A surface that mixes hydrophobic side chains with charged ones and exposed backbone poses a chemical problem: a binder must cover the greasy parts without leaving polar groups stripped of water and unpaired. Here that surface spans helices, strands and loops of a VRR-NUC domain-containing protein from the Terrabacteria group.

Target sequence: MREKSIEQKFVHSVKAAGGIAPKLVSPGFDGMPDRMVLMPEGRIAFVEVKAPGEKPRPLQLARHRLLRRLGFRVYVLDSGKQITRIIDEIGGDAE

The starting design, a helical minibinder of 71 residues: FEPDERLFSPEERAAFRKFVRDALELSREARRIARRDPEGYARLVRDFFDRNDYELTDELSQEFLRGLKAQ

Here is the predicted structure of the unmutated complex.
């Protein structure tokens, strides 16, 4: 599955779960995750979409590390198989 | 928190700190509203994107926010 197809499936699945996954297009800095996920009740997470087998660039890893240190969930999505688990975790099902 | 200065310019550090502050505020305010005010939630999301100069160009995201307003 190509990166664009994985991303589209994820965005649709987030909408089905009651949220949105807007694309982060920031003129202020580089390396941020591709998408910010907003779920009901103020749940926020970040998702970096990659083609299968690709890894985040070093600058992206640095941004991810900082976001995680601040308490945000940050995911690397490179397979459609991950989508349900990621959404469940953001939505608070997983405890 | 402590950004890696090798990977952030001063301008990027300021923008990142602002983004984080605004995202935490969005989370807190959305939680206070809960599910009973969908229009208020849509306003909070739009305000967040406006204050951070982000565009909502994703058709599904724009459609979702329009749907919240219609309630």
């Amino acid at each position: 599955m190509r990166e664009k197809s994985i991303e589209q499936k994820f965005v649709h699945s987030v909408k089905a779960a009651g949220g949105i996954a807007p694309k982060l297009v920031s003129p202020g800095f580089d390396g941020m995750p591709d998408r910010m996920v907003l779920m009901p009740e103020g749940r926020i997470a970040f998702v970096e979409v990659k083609a299968p087998g690709e890894k985040p660039r070093p600058l992206q890893l640095a941004r991810h590390r900082l976001l995680r240190r601040l308490g945000f969930r940050v995911y690397v999505l490179d397979s459609g198989k991950q989508i349900t688990r990621i959404i469940d975790e953001i939505g608070g099902d997983a405890e | 928190f402590e950004p890696d200065e090798r990977l952030f310019s001063p301008e990027e550090r300021a923008a990142f700190r602002k983004f984080v502050r605004d995202a935490l505020e969005l989370s807190r305010e959305a939680r206070r509203i809960a599910r009973r005010d969908p229009e208020g939630y849509a306003r909070l999301v739009r305000d967040f994107f406006d204050r951070n100069d982000y565009e909502l160009t994703d058709e599904l995201s724009q459609e979702f926010l329009r749907g919240l307003k219609a309630q």

All structures and binding effects described here are computed, and none has been measured. Each variant is made from the baseline, the best design so far, and compared with it.

## Variant 1: Y41D

The binder's Tyr41, in helix 3, hydrogen-bonds to the backbone of target Met39. Replacing it with aspartate is predicted to weaken binding. No reliable pose emerges, so the cause is uncertain, though a short carboxylate may be costly to desolvate here.

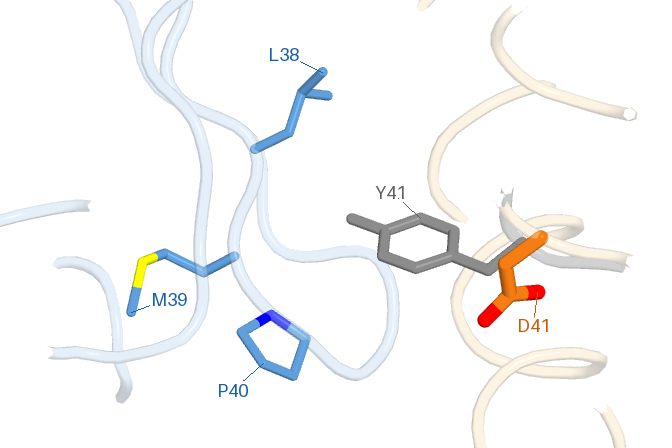
Y41D laid onto the baseline pose near target Leu38, Met39 and Pro40, with the old side chain gray, the new one orange and target residues blue. Here and below, any dashes link polar atoms that lie close in one sampled model; the description keeps to bonds found in a majority of the models.

## Variant 2: Y41K

Lysine replaces the same tyrosine, the partner of target Met39. Predicted binding is about unchanged. Lys41 finds no stable contact, which suggests that the backbone hydrogen bond is dispensable in this setting.

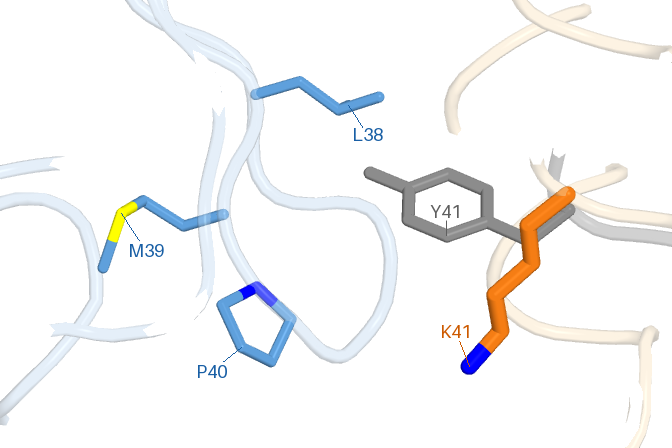
Y41K beside target Leu38, Met39 and Pro40.

## Variant 3: F49Y

This mutation adds a hydroxyl to Phe49 of binder helix 3, which rests on target Pro22 and Leu38. By the model, the variant is about as likely to bind as the baseline. The ring keeps Pro22 and trades Leu38 for Met36, apparently an even exchange.

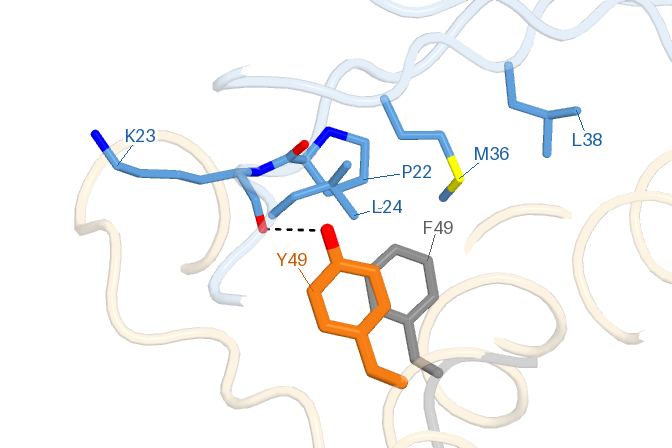
F49Y among target Pro22, Leu24, Met36 and Leu38.

## Variant 4: A23L

Ala23 of binder helix 2, which touches target Phe72, becomes leucine. The variant is far more likely to bind, by the model, and becomes the baseline. Leu23 reaches both Phe46 and Phe72 of the target, while binder Ser27 and Arg31 gain packing on target Phe72 and Gly42, respectively. Fuller hydrophobic packing plausibly helps, at least in this sequence.

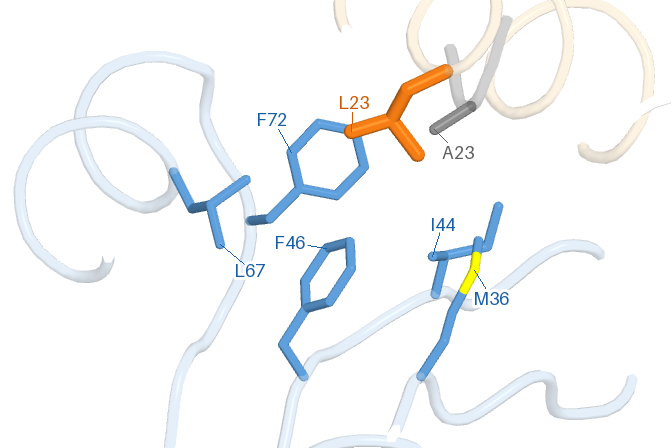
A23L facing target Ile44, Phe46 and Phe72.

## Variant 5: Y41M

Methionine replaces binder Tyr41, which now lies against target Pro40 and Gly42 as well as bonding to Met39. The predicted result is much weaker binding. Met41 touches target Leu38 instead, and binder Leu56 and Leu60 leave target Pro22. Since lysine is tolerated earlier, shifted packing may matter more than the lost bond.

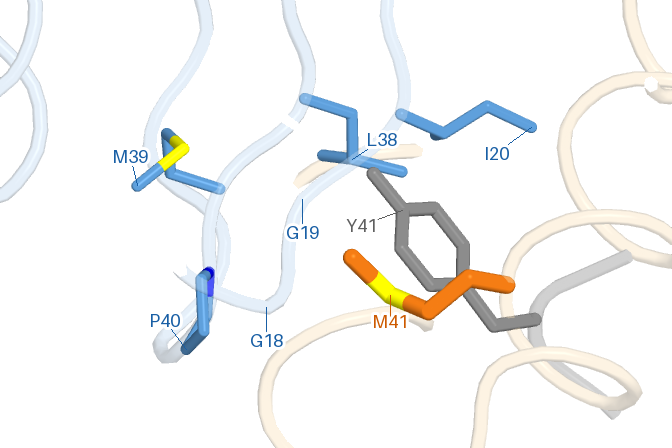
Y41M near target Leu38, Met39 and Pro40, with the old binder laid onto the new pose.

## Variant 6: A15W/A34Y

Two alanines of binder helix 2 become aromatic: Ala15, against target Phe29, and Ala34, against target Glu41. Together the mutations are predicted to weaken binding greatly. Both rings keep those partners, but binder Phe19 loses target Phe29 and binder Tyr41 loses target Pro40. Either ring could be crowding the interface.

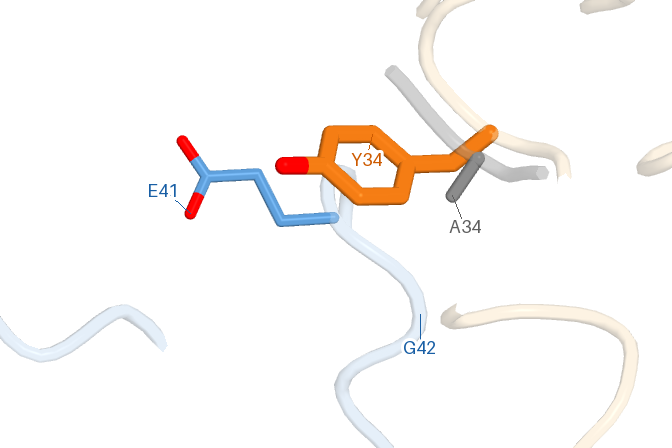
A34Y beside target Glu41 and Gly42.

## Variant 7: L23Y/L24F

Aromatic rings replace binder Leu23, on target Phe46 and Phe72, and binder Leu24, also on Phe72. The model rates this variant far less likely to bind. It cannot be placed with confidence, so overpacking is only a guess, and neither mutation can be singled out.

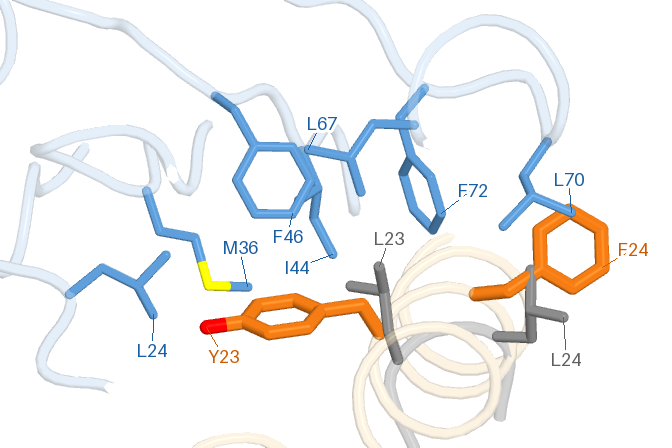
L23Y/L24F near target Phe46, Leu70 and Phe72.

## Variant 8: E2S/L60E

Binder Glu2, a loop residue without a lasting partner, becomes serine, while Leu60 in helix 4, on target Ile20 and Pro22, becomes glutamate. The pair is predicted to strengthen binding and is carried forward. Ser2 hydrogen-bonds to target Arg69, Glu60 retains Pro22, and binder Asp4 gains a salt bridge to target Arg65. Better polar pairing may be responsible, but the credit cannot be divided.

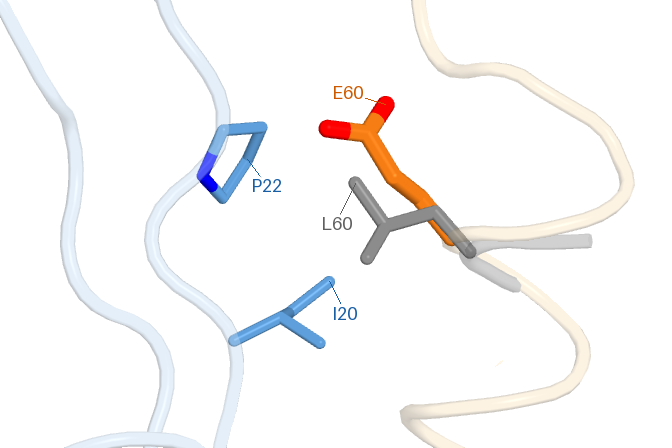
L60E beside target Ile20 and Pro22.

## Variant 9: F8H/Y41I

Histidine replaces the binder's loop residue Phe8, which covers target Leu59, Ala62 and Arg63, and isoleucine replaces Tyr41, at target Met39 and Gly42. Binding becomes far less likely, by the model. Both new side chains only graze the target, and binder Asp4 loses its salt bridge. Poorer packing at either position could account for this.

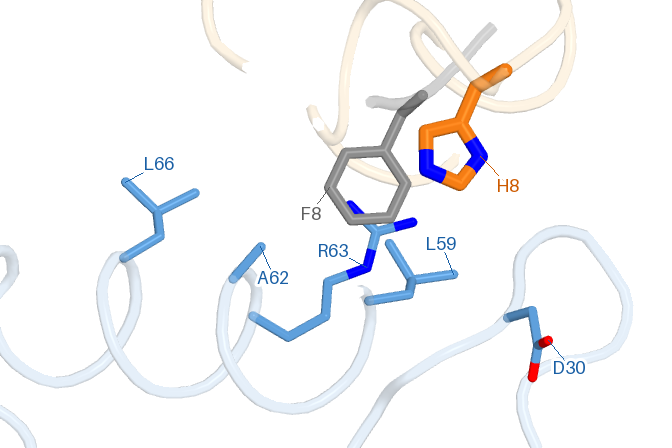
F8H near target Leu59, Ala62 and Arg63.

## Variant 10: Y54L/L68A

Two binder side chains shrink: Tyr54, in a loop along target Leu24, Val25 and Ser26, and Leu68, in helix 4 on target Pro40. The combination is predicted to weaken binding. Leu54 keeps only Leu24, and Ala68 scarcely reaches Pro40, so reduced coverage at one or both sites is the likely cost.

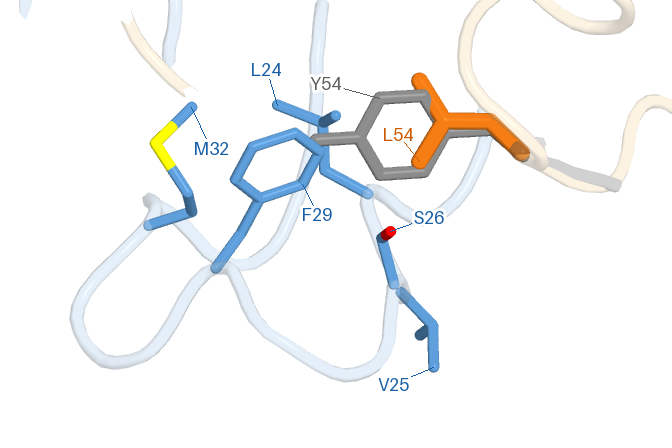
Y54L along target Leu24, Val25 and Ser26.

## Variant 11: F48Y

Phe48 of binder helix 3, seated on target Met36, gains a hydroxyl. This leaves the design less likely to bind, by the model. Tyr48 still meets Met36, but binder Phe16 and Phe49 lose target Phe29 and Leu24, respectively. The polar group may sit poorly in nonpolar surroundings.

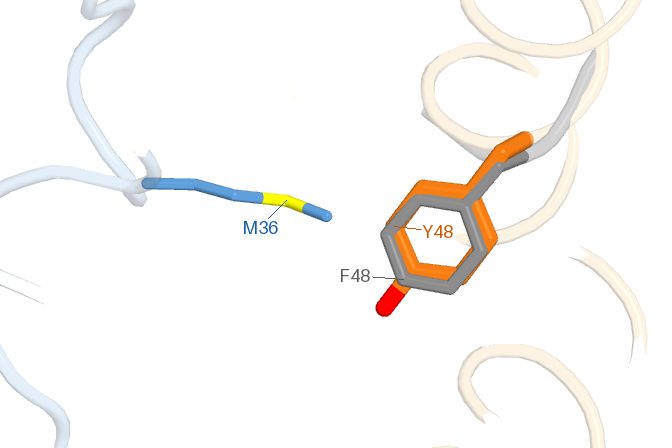
F48Y against target Met36.

## Variant 12: F19M

Methionine takes the place of Phe19 in binder helix 2, which contacts target Phe29, Met32 and Phe46. A large weakening of binding is predicted. Met19 keeps the first two partners but misses Phe46, and binder Ser27 and Arg31 also lose packing. A flexible chain probably fills this aromatic cluster less well than a flat ring.

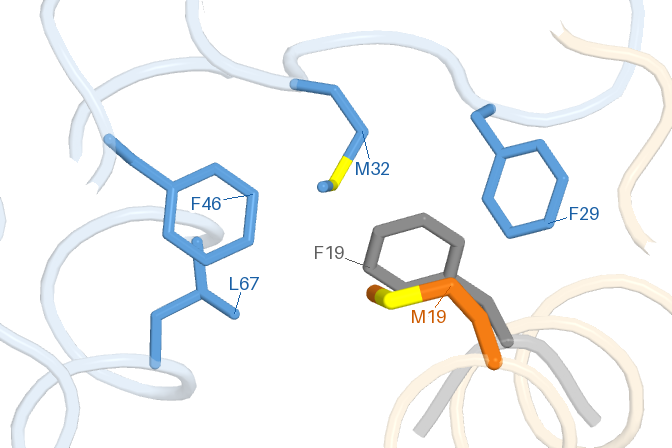
F19M among target Phe29, Met32 and Phe46.

## Variant 13: L23A

Binder Leu23, on target Phe46 and Phe72, returns to alanine. The model sees little change in the likelihood of binding, and the baseline keeps leucine. Ala23 loses Phe46, while binder Asp4 and Phe8 gain target Leu66 and binder Glu12 bonds to the backbone of target Asp30. These contacts may compensate, making leucine's earlier advantage dependent on context.

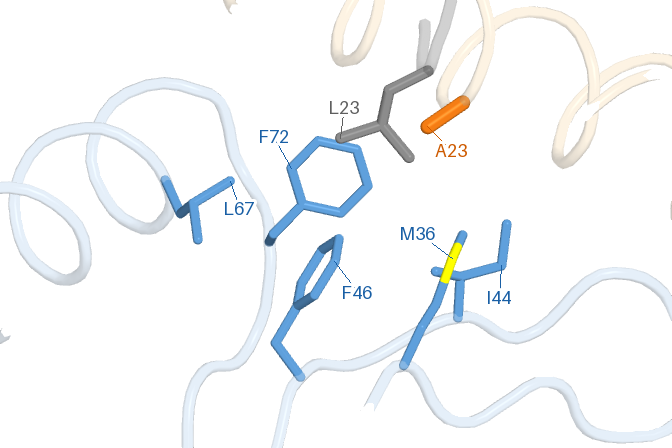
L23A facing target Ile44, Phe46 and Phe72.

## Variant 14: D4F

Asp4 of binder helix 1, which touches target Ala62 and pairs with Arg65, becomes phenylalanine. Predicted binding stays about level. The ring settles on target Leu66, perhaps repaying the lost salt bridge with hydrophobic contact.

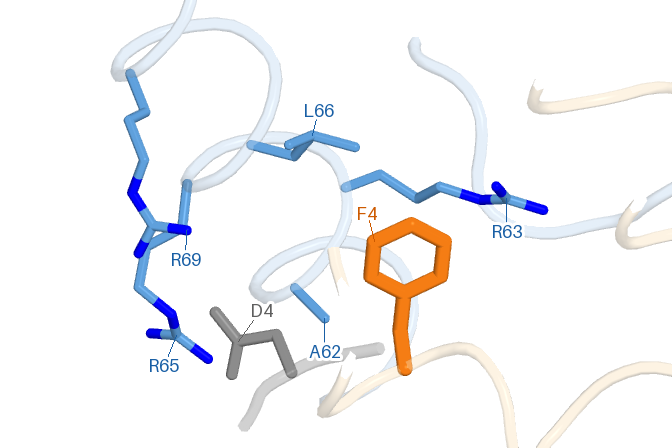
D4F near target Ala62, Arg65 and Leu66.

## Variant 15: V20S

Serine replaces Val20 of binder helix 2, which leans on target Leu70. The mutation is predicted to strengthen binding and joins the baseline. Ser20 still touches Leu70, and binder Asp4 gains target Leu66. These small differences do not clearly explain the improvement.

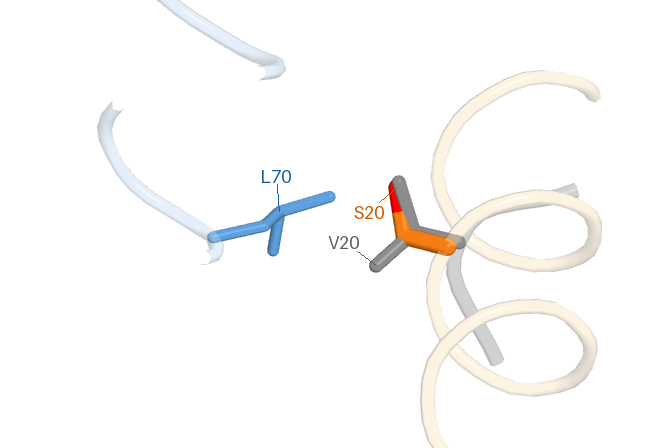
V20S beside target Leu70.

## Variant 16: F16Y/L56M

Tyrosine replaces Phe16 of binder helix 2, nestled among target Phe29, Met32, Arg63, Leu66 and Leu67, and methionine replaces the binder's loop residue Leu56, on target Pro22. By the model, binding is less likely. Met56 keeps Pro22, whereas Tyr16 bonds to the Leu66 backbone but gives up Met32, Arg63 and Leu67. The bond may not repay that packing, although neither mutation is tested alone.

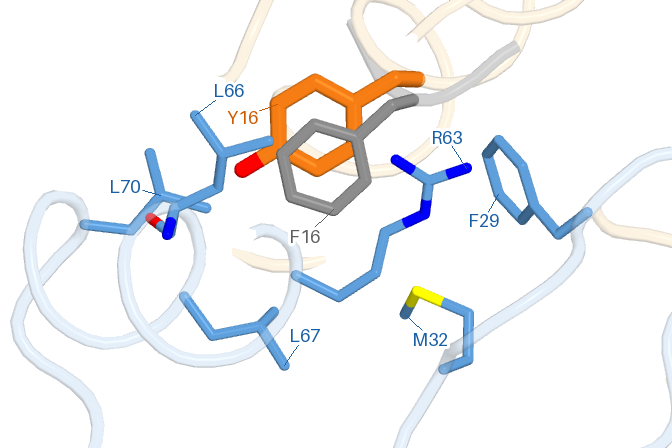
F16Y among target Phe29, Met32, Leu66 and Leu67.

## Variant 17: L24K

Leu24 of binder helix 2, against target Phe72, becomes lysine. No appreciable change in binding is predicted. Lys24 merely brushes target Leu70 and Phe72, suggesting that the leucine contact contributes little.

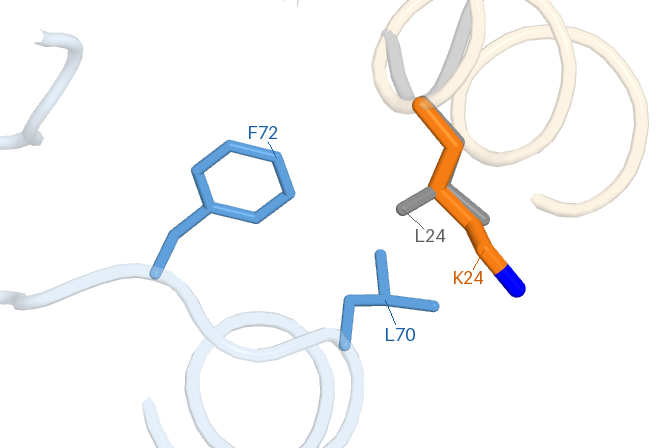
L24K near target Leu70 and Phe72.

## Variant 18: V45F

Val45 of binder helix 3, resting on target Leu38, is enlarged to phenylalanine. This is predicted to weaken binding sharply. The ring adds target Ile44, but binder Phe16 and Tyr54 lose target Met32 and Phe29, respectively. Its bulk may disturb the fit farther along the interface.

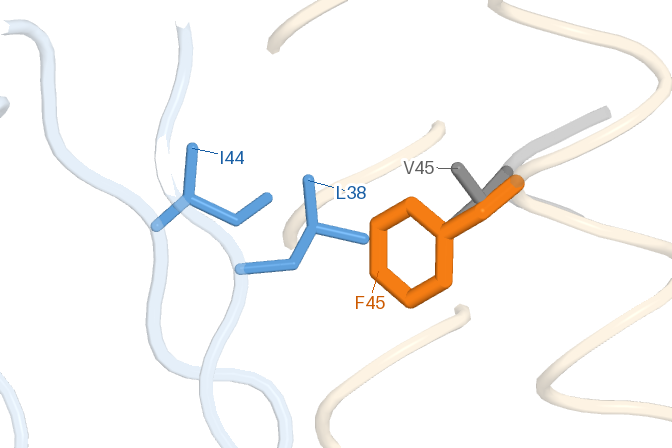
V45F against target Leu38 and Ile44.

## What the target wants

The best design overall is variant 15, carrying E2S/V20S/A23L/L60E. By the model, it is far more likely to bind than the starting design, and its interface is predicted with confidence.

Final sequence: FSPDERLFSPEERAAFRKFSRDLLELSREARRIARRDPEGYARLVRDFFDRNDYELTDEESQEFLRGLKAQ

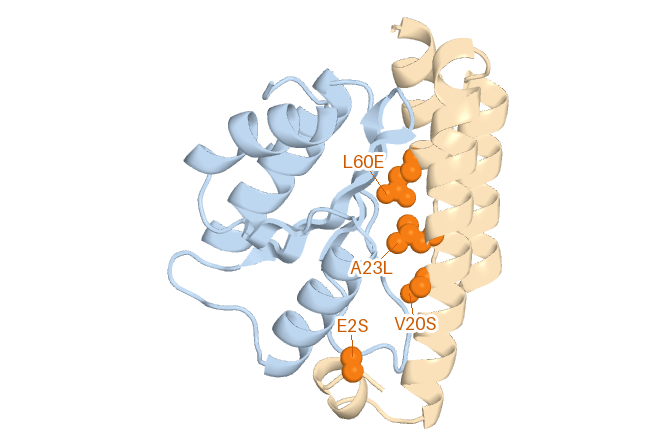
The final complex, with the target pale blue, the binder pale orange and side chains that differ from the start as orange spheres.

The predictions favor a closely fitted hydrophobic face. Phenylalanine is preferred at binder position 19, against target Phe29, Met32 and Phe46, and at 48, against target Met36. Paired mutations give less direct support for keeping binder Phe8, Phe16 and Tyr54. Leucine at 23 helps greatly in one context and little in another. Nothing tried at 41 improves on tyrosine, though lysine is tolerated.

Polar residues also have a place: the model favors serine at binder position 20 and the Ser2/Glu60 combination, while positions 4, 24 and 49 accept the substitutions tried. It disfavors aspartate or methionine at 41, a hydroxyl on the ring at 48, and aromatic bulk at 45 or at the pairs 15/34 and 23/24.